How does a protein grip a surface that is partly oily and partly polar? Our target, an antibiotic biosynthesis monooxygenase from Chloroflexota, presents hydrophobic helix side chains and a lysine beside a proline-bearing loop and a strand. A binder must cover the greasy parts while compensating any polar groups it takes away from water.

The target sequence: MKVAISHTKVKPDKRAEIDAAGKRVLEALERERPQGILYAVCPLPDGENFVTLLVTDDGVDNPLLALPEYRAFAENFKTWIAEPPTAEQLTAASSYRSF

The starting binder, a nanobody of 122 residues: QVQLQESGGGLVQPGGSLRLSCAASGYTDGISVMNWVRQAPGEGREWVSGIITDLGLDFYADSVKGRFTIARDNVKNTLYLLMDSLKSDDTAVYYCARERGARVLSLENFYWGQGTQVTVSS

Structure prediction before any mutation:
């Protein structure tokens, strides 16, 4: 099981645009219901930083790039960030999933 | 251990195009950001572009936005930098770099390739 965590600082005047694009990605995920992933986009309380979590089962390719809505999100991402983001890939030593 | 090998550099006229390649070997896990970094003669290293590989999110320094595109071929385990509308200011040795930890902004924490020379001259 792979865990990817990213930290992104965004331009404050882009927040509404980012939220709208994120909603479209969520709607696409609810439509297509890809298996073997958990995807969470977490705004921090400061309103300027996001933590993004992607968990993928072993042997599962990330299905996000197959979604037109996610490709649109990714195309706009470079216009939203205030600085280069950071990211880290981790391997879980143990995990539990109830859903 | 990670090994990175750049290729595709060369001499090109202003306005021209090049595609740089970075072949990566020796790594199995932990790659979250792959980068291109350049060094002009007599200057420090300058970060050019990065991609968060798991999320497919690309990002660029202001000096290259709209002209350069970073891409990755997961099957070939190869990172590309597509360079269009090249200017004399783009003349540099270009390095493929992988973050050793979670800090993209610290160049001391990168694994480095050998570099490939790009020269833009009229």
């Amino acid at each position: 099981m792979k865990v990817a965590i990213s930290h992104t600082k965004v331009k404050p005047d882009k927040r509404a645009e980012i939220d709208a694009a994120g909603k479209r990605v969520l709607e696409a995920l609810e439509r297509e219901r890809p298996q073997g992933i958990l995807y969470a986009v977490c705004p921090l309380p400061d309103g300027e930083n996001f933590v993004t979590l992607l968990v993928t089962d072993d042997g599962v390719d990330n299905p996000l790039l197959a979604l037109p809505e996610y490709r649109a999100f990714a195309e706009n991402f470079k216009t939203w960030i205030a600085e280069p983001p950071t990211a880290e890939q981790l391997t879980a030593a143990s995990s539990y999933r109830s859903f | 251990q990670v090994q990175l090998q750049e290729s595709g550099g060369g001499l090109v006229q202003p306005g021209g195009s090049l595609r740089l390649s970075c072949a990566a070997s020796g790594y199995t896990d932990g790659i979250s950001v792959m980068n291109w970094v350049r060094q002009a003669p007599g200057e420090g290293r300058e970060w050019v572009s990065g991609i968060i590989t798991d999320l497919g999110l690309d990002f660029y320094a202001d000096s290259v936005k709209g002209r350069f595109t970073i891409a990755r071929d997961n099957v070939k385990n190869t990172l590309y930098l597509l360079m269009d509308s090249l200017k004399s200011d783009d003349t540099a040795v270009y390095y493929c770099a992988r973050e050793r930890g979670a800090r993209v902004l610290s160049l001391e924490n990168f694994y480095w390739g050998q570099g490939t020379q790009v020269t833009v001259s009229s």

All structures and outcomes here are model predictions, and experiments might disagree. Numbering runs sequentially along each chain and follows no antibody scheme. Each variant is built on and compared with the best design so far, called the reference.

## Leu105Phe

Binder Leu105, in CDR3, rests against target Pro84. Is the Leu105Phe variant predicted to be the better binder? Yes, and it becomes the reference.

The ring only grazes target Pro84 and Thr86, so its own contacts hardly explain the gain. Changes elsewhere may contribute: binder Ser32 replaces Ile31 in hydrogen bonding to target Gln89, and the backbone of binder Arg103 bonds to target Thr86.

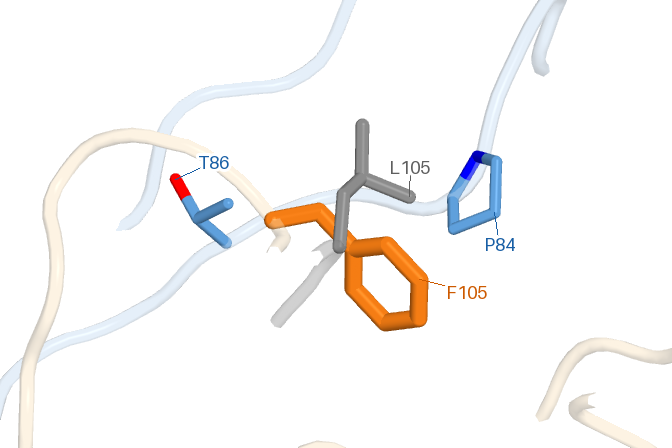
Leu105Phe, with the old side chain gray, the new one orange, and target Pro84 and Thr86 blue. Only one of the repeated predictions is pictured each time, with dashes for its possible hydrogen bonds; the text counts only contacts that most of the models share.

## Ile52Phe

In CDR2, binder Ile52 lies against target Pro85. Is binding preserved, improved or reduced following Ile52Phe? It is predicted to be reduced, so isoleucine stays.

Phenylalanine reaches target Ser6, Phe77, Pro85 and Ala87, but binder Asp54 loses its hold on target Ala4 and Asn62. The bulkier ring probably makes room for itself at a neighbour's expense.

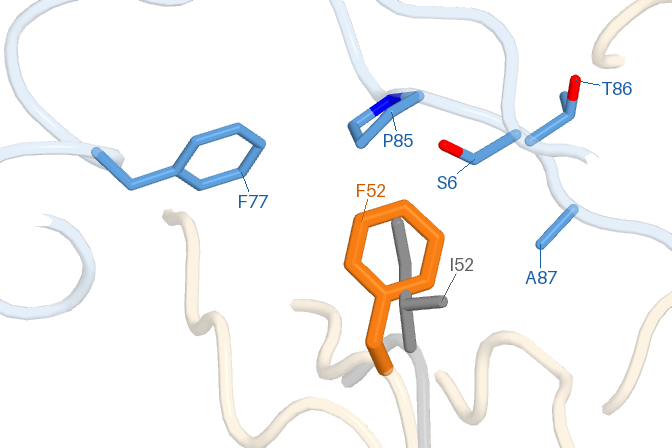
Ile52Phe among target Ser6, Phe77, Pro85, Thr86 and Ala87.

## Val33Asn

Binder Val33, in CDR1, touches target Ala87. Where does Val33Asn belong: stronger binder, weaker binder or no change? The prediction is essentially no change, and we keep valine.

Asparagine still meets target Ala87 and adds a hydrogen bond to the Pro85 backbone, while binder Ser32 loses its bonds to the target strand. Gain and loss may cancel.

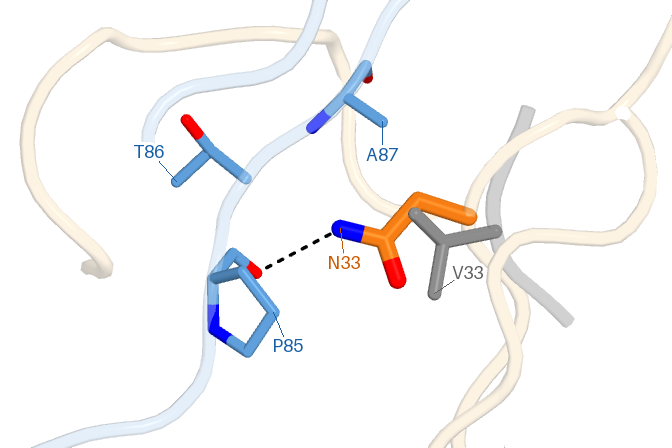
Val33Asn beside target Pro85, Thr86 and Ala87.

## Val33Ile and Phe105Tyr

Binder Val33 sits on target Ala87, while binder Phe105 brushes target Pro84 and Thr86. Do Val33Ile and Phe105Tyr together strengthen or weaken the complex? They are predicted to do neither, and the reference stands.

Isoleucine covers target Thr86 and Ala87, and tyrosine finds no lasting partner. Both positions seem tolerant, although paired swaps can hide opposing effects.

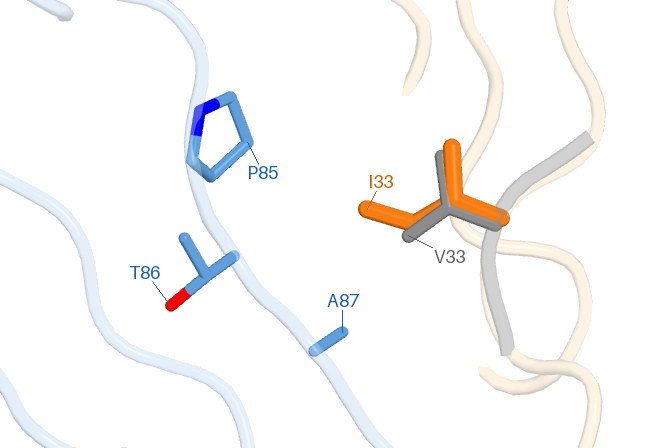
Val33Ile beside target Pro85, Thr86 and Ala87.

## Leu55Val

Binder Leu55, in CDR2, nestles against target Thr52 and Leu54, and its backbone hydrogen bonds to target Tyr70. Is binding preserved in the Leu55Val variant? No, predicted binding is reduced, so leucine remains.

Valine only skims target Asn62, Leu65 and Tyr70. Shorter and branched nearer the backbone, it probably cannot seat the loop as leucine does.

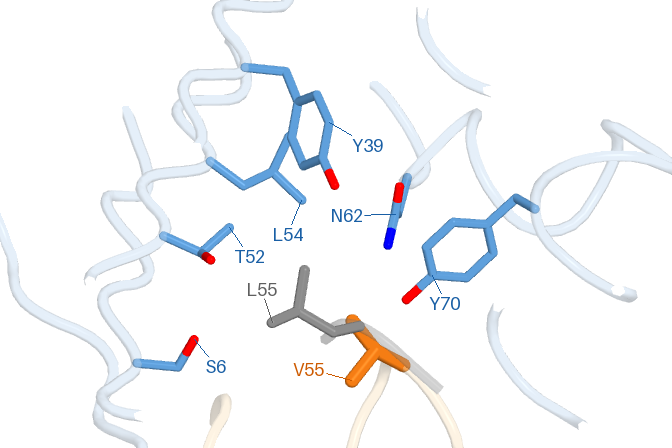
Leu55Val with target Ser6, Tyr39, Thr52, Leu54, Asn62 and Tyr70.

## Leu55Gln and Leu57Arg

Alongside those contacts of binder Leu55, its neighbour Leu57 lies on Phe73, Ala74 and Phe77 of a target helix. Does pairing Leu55Gln with Leu57Arg favour binding or disfavour it? The prediction strongly disfavours it, and both swaps are dropped.

No reliable bound arrangement emerges. Polar and charged groups are presumably costly to bury against this oily surface, but we cannot divide the blame between them.

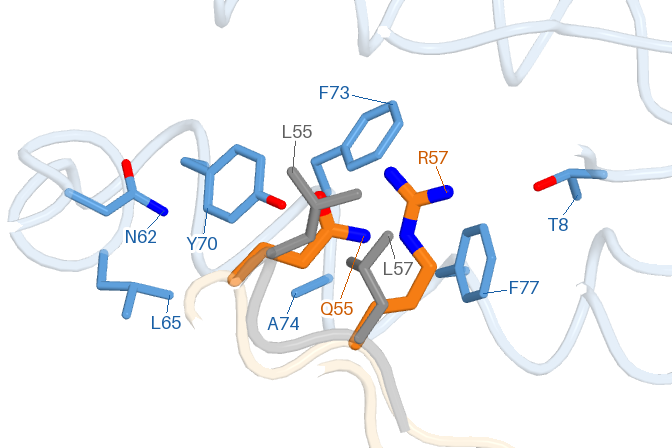
Leu55Gln and Leu57Arg laid onto the earlier design's pose, with target residues including Tyr70, Phe73, Ala74 and Phe77.

## Asp58Thr

Binder Asp58, in CDR2, forms a salt bridge with target Lys78. Is Asp58Thr predicted to give the better binder? No, it fares worse, and aspartate is retained.

Threonine makes only glancing contact with target Phe77 and Lys78. A neutral hydroxyl cannot replace the charge pairing, which likely accounts for the loss.

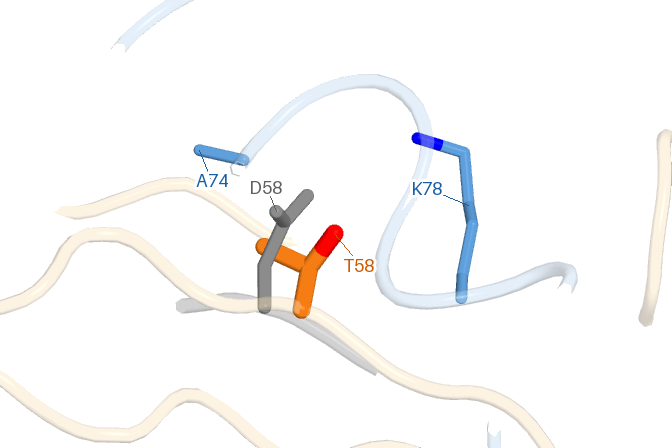
Asp58Thr near target Ala74 and Lys78.

## Phe59Tyr

Binder Phe59, also in CDR2, spreads over target Ile81, Pro84 and Pro85. Does Phe59Tyr preserve, improve or reduce binding? Modelled binding is preserved, leaving the reference unchanged.

Tyrosine keeps these partners and also reaches target Phe77. Aromatic faces fit well against proline rings, and the shared ring plausibly does the same job in both residues.

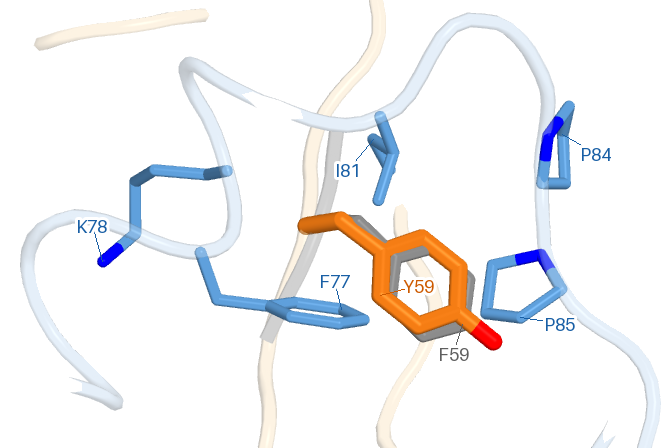
Phe59Tyr with target Phe77, Lys78, Ile81, Pro84 and Pro85.

## Phe59Met

Now a flexible chain replaces that binder ring over target Ile81, Pro84 and Pro85. Does Phe59Met give a stronger binder, a weaker one or no change? A weaker one is predicted, so phenylalanine stays.

Methionine touches target Phe77, Ile81 and Pro85 but lets go of Pro84. Hydrophobicity alone seems insufficient without a broad, flat face.

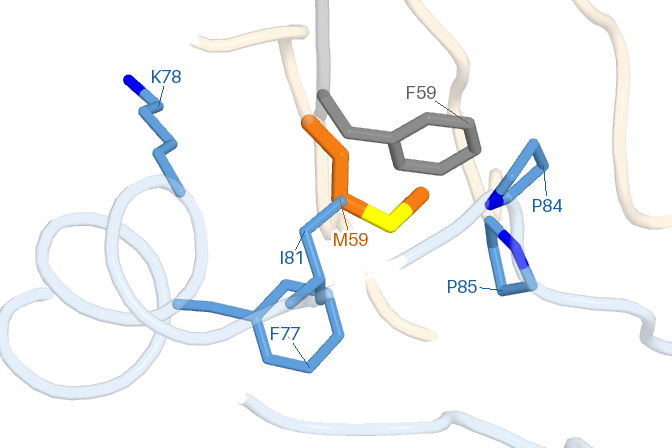
Phe59Met with target Phe77, Lys78, Ile81, Pro84 and Pro85.

## Leu57Val

Return to binder Leu57, seated on target Phe73, Ala74 and Phe77. Does Leu57Val strengthen or weaken the complex? It weakens the modelled complex and is set aside.

Valine scarcely reaches target Ala74 and Phe77, and the binder shifts position. Leucine's extra length appears necessary to meet the helix properly.

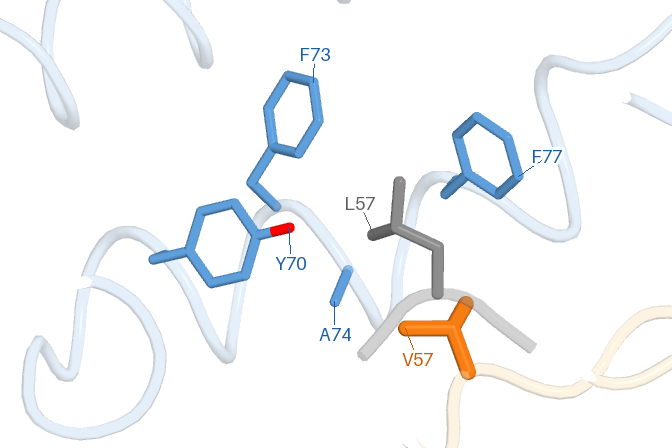
Leu57Val facing target Tyr70, Phe73, Ala74 and Phe77.

## Val33Leu

Val33Leu lengthens the binder side chain that meets target Ala87. Is binding preserved? Yes, it is predicted to be essentially preserved, and the reference keeps valine.

Leucine lightly brushes target Pro85, Thr86 and Ala87. Since asparagine is also tolerated, a precise fit probably matters little here.

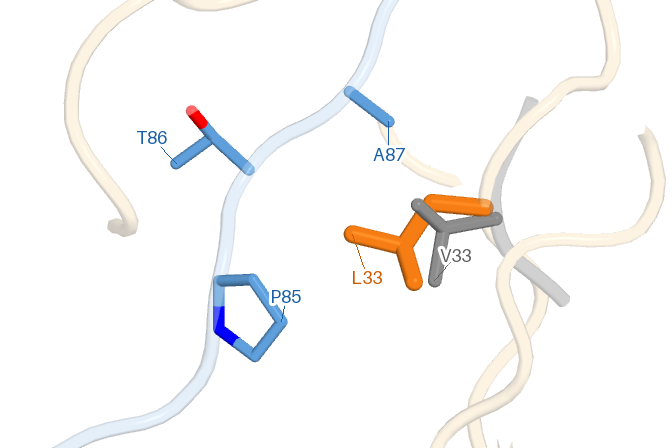
Val33Leu beside target Pro85, Thr86 and Ala87.

## Phe59Met and Arg103Lys

Binder Phe59 covers target Ile81, Pro84 and Pro85, while the backbone of binder Arg103, in CDR3, bonds to target Thr86. Do Phe59Met and Arg103Lys together favour or disfavour binding? They heavily disfavour predicted binding, and neither is kept.

The variant cannot be placed on the target with confidence. Phe59Met alone does less harm, suggesting that lysine adds to the damage in this setting, though we have not seen its effect alone.

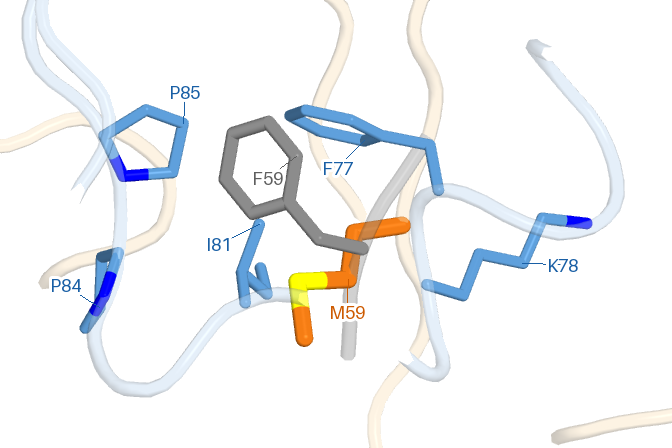
Phe59Met near target Phe77, Lys78, Ile81, Pro84 and Pro85.

## Phe59Leu

Phe59Leu puts a branched side chain where the binder's ring meets target Ile81, Pro84 and Pro85. Is this variant predicted to bind better? No, far worse, and the ring stays.

There is no trustworthy pose to inspect. Still, tyrosine's tolerance and the losses with methionine and leucine point to a need for aromatic shape.

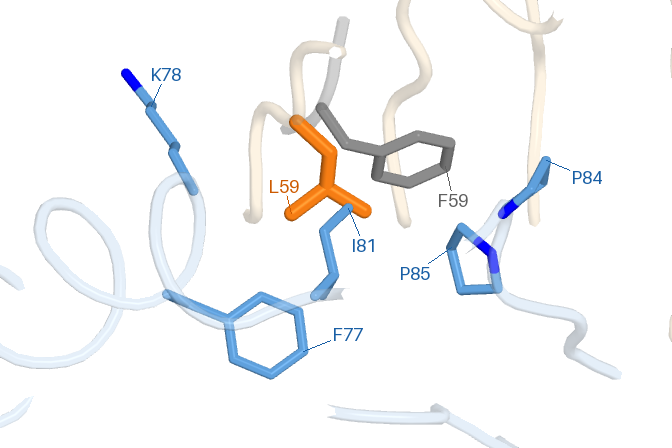
Phe59Leu with target Phe77, Lys78, Ile81, Pro84 and Pro85.

## Phe105Met

Binder Phe105 has only light contact with target Pro84 and Thr86. Is binding preserved, improved or reduced following Phe105Met? It is computed to be preserved, and the reference holds.

Methionine makes no persistent target contact. A ring therefore seems optional here, and the contacts leave leucine's poorer showing unexplained.

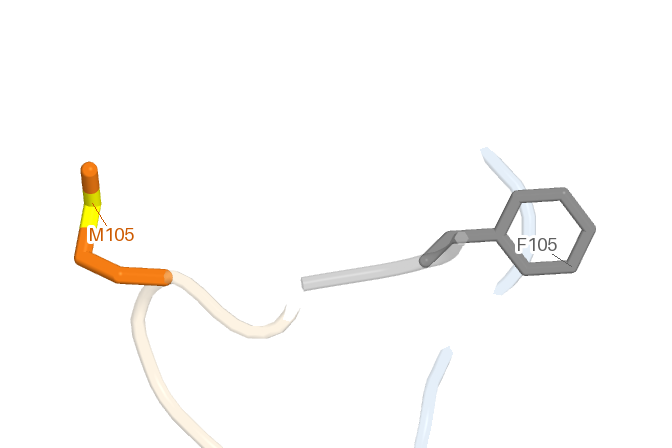
Phe105Met, with the old binder laid onto the new pose and no target residue close enough to draw.

## Leu57Ala

Leu57Ala leaves a methyl group where the binder's leucine meets target Phe73, Ala74 and Phe77. Stronger binder, weaker binder or no change? Much weaker, by prediction, so leucine remains.

No dependable pose is found. The decline from leucine through valine to alanine suggests that the less this side chain covers the helix, the greater the cost.

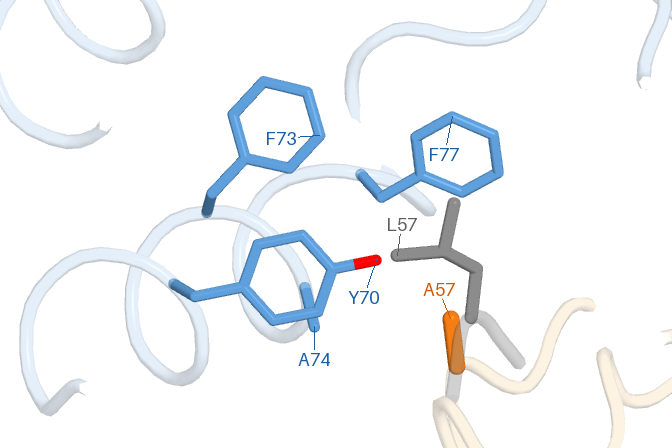
Leu57Ala with target Tyr70, Phe73, Ala74 and Phe77.

## Glu99Gln

Binder Glu99, in CDR3, just reaches target Thr86 and Ala87. Does Glu99Gln strengthen or weaken the complex? It strengthens the predicted complex, and this variant becomes the reference.

Glutamine settles against target Thr86 and hydrogen bonds to the Ala87 backbone. Its amide can donate a hydrogen bond, which charged glutamate cannot, and is probably cheaper to bury. Nearby, binder Ile31 engages target Ala4 and Gln89 as binder Ser32 releases target Ala87 and Glu88.

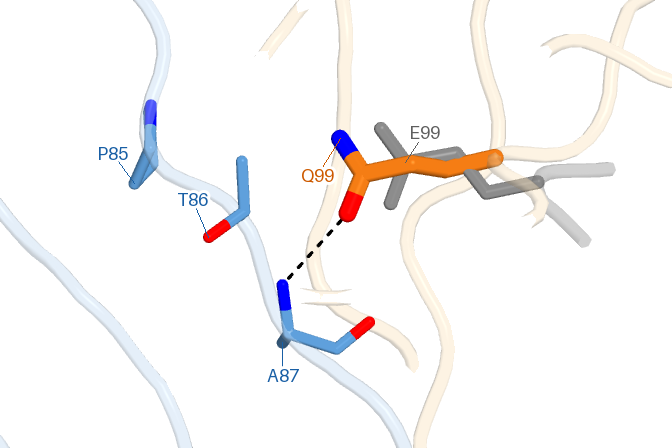
Glu99Gln beside target Pro85, Thr86 and Ala87.

## Ile31Val and Val104Ser

Binder Ile31, in CDR1, now touches target Ala4 and bonds through its backbone to target Gln89; binder Val104, in CDR3, grazes target Thr86. Is binding preserved with Ile31Val and Val104Ser together? It is predicted to be preserved and improved, and both swaps join the reference.

Each new residue repeats its predecessor's contacts, so these do not explain the gain. Serine may suit a lightly buried position, but neither swap can be credited separately.

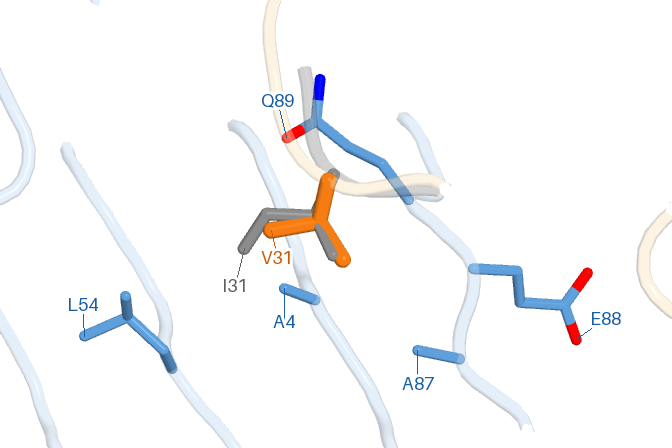
Ile31Val with target Ala4, Leu54, Ala87, Glu88 and Gln89.

## What does this target want?

The best design overall carries Ile31Val, Glu99Gln, Val104Ser and Leu105Phe. It is predicted to bind far better than the start, with a confidently modelled interface.

Its sequence: QVQLQESGGGLVQPGGSLRLSCAASGYTDGVSVMNWVRQAPGEGREWVSGIITDLGLDFYADSVKGRFTIARDNVKNTLYLLMDSLKSDDTAVYYCARQRGARSFSLENFYWGQGTQVTVSS

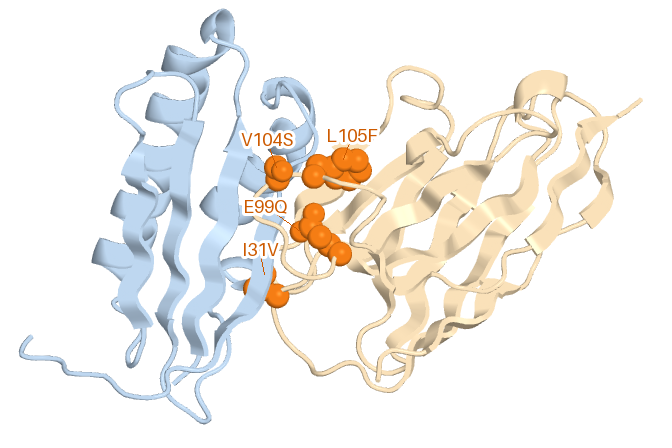
The whole final complex, with the target pale blue, the binder pale orange and side chains that differ from the start as orange spheres.

The predictions favour an interface anchored by the binder's CDR2. They prefer leucine at 55, whose backbone bonds to target Tyr70, and leucine at 57 against target Phe73, Ala74 and Phe77. They also prefer aspartate at 58 opposite target Lys78, and phenylalanine or tyrosine at 59 over target Ile81, Pro84 and Pro85.

Along the target strand, they favour hydrogen bonding: a neutral amide at binder position 99 for the backbone of target Ala87, with the backbone of binder position 31 meeting target Gln89. Binder Val31 and Ser104 are favoured as a pair. Binder positions 33 and 105 allow more variety, although phenylalanine outranks leucine at 105.

And what should the binder avoid? The predictions argue against shortening either CDR2 leucine, making both polar, removing the charge at 58, losing the ring at 59 or crowding position 52 with phenylalanine.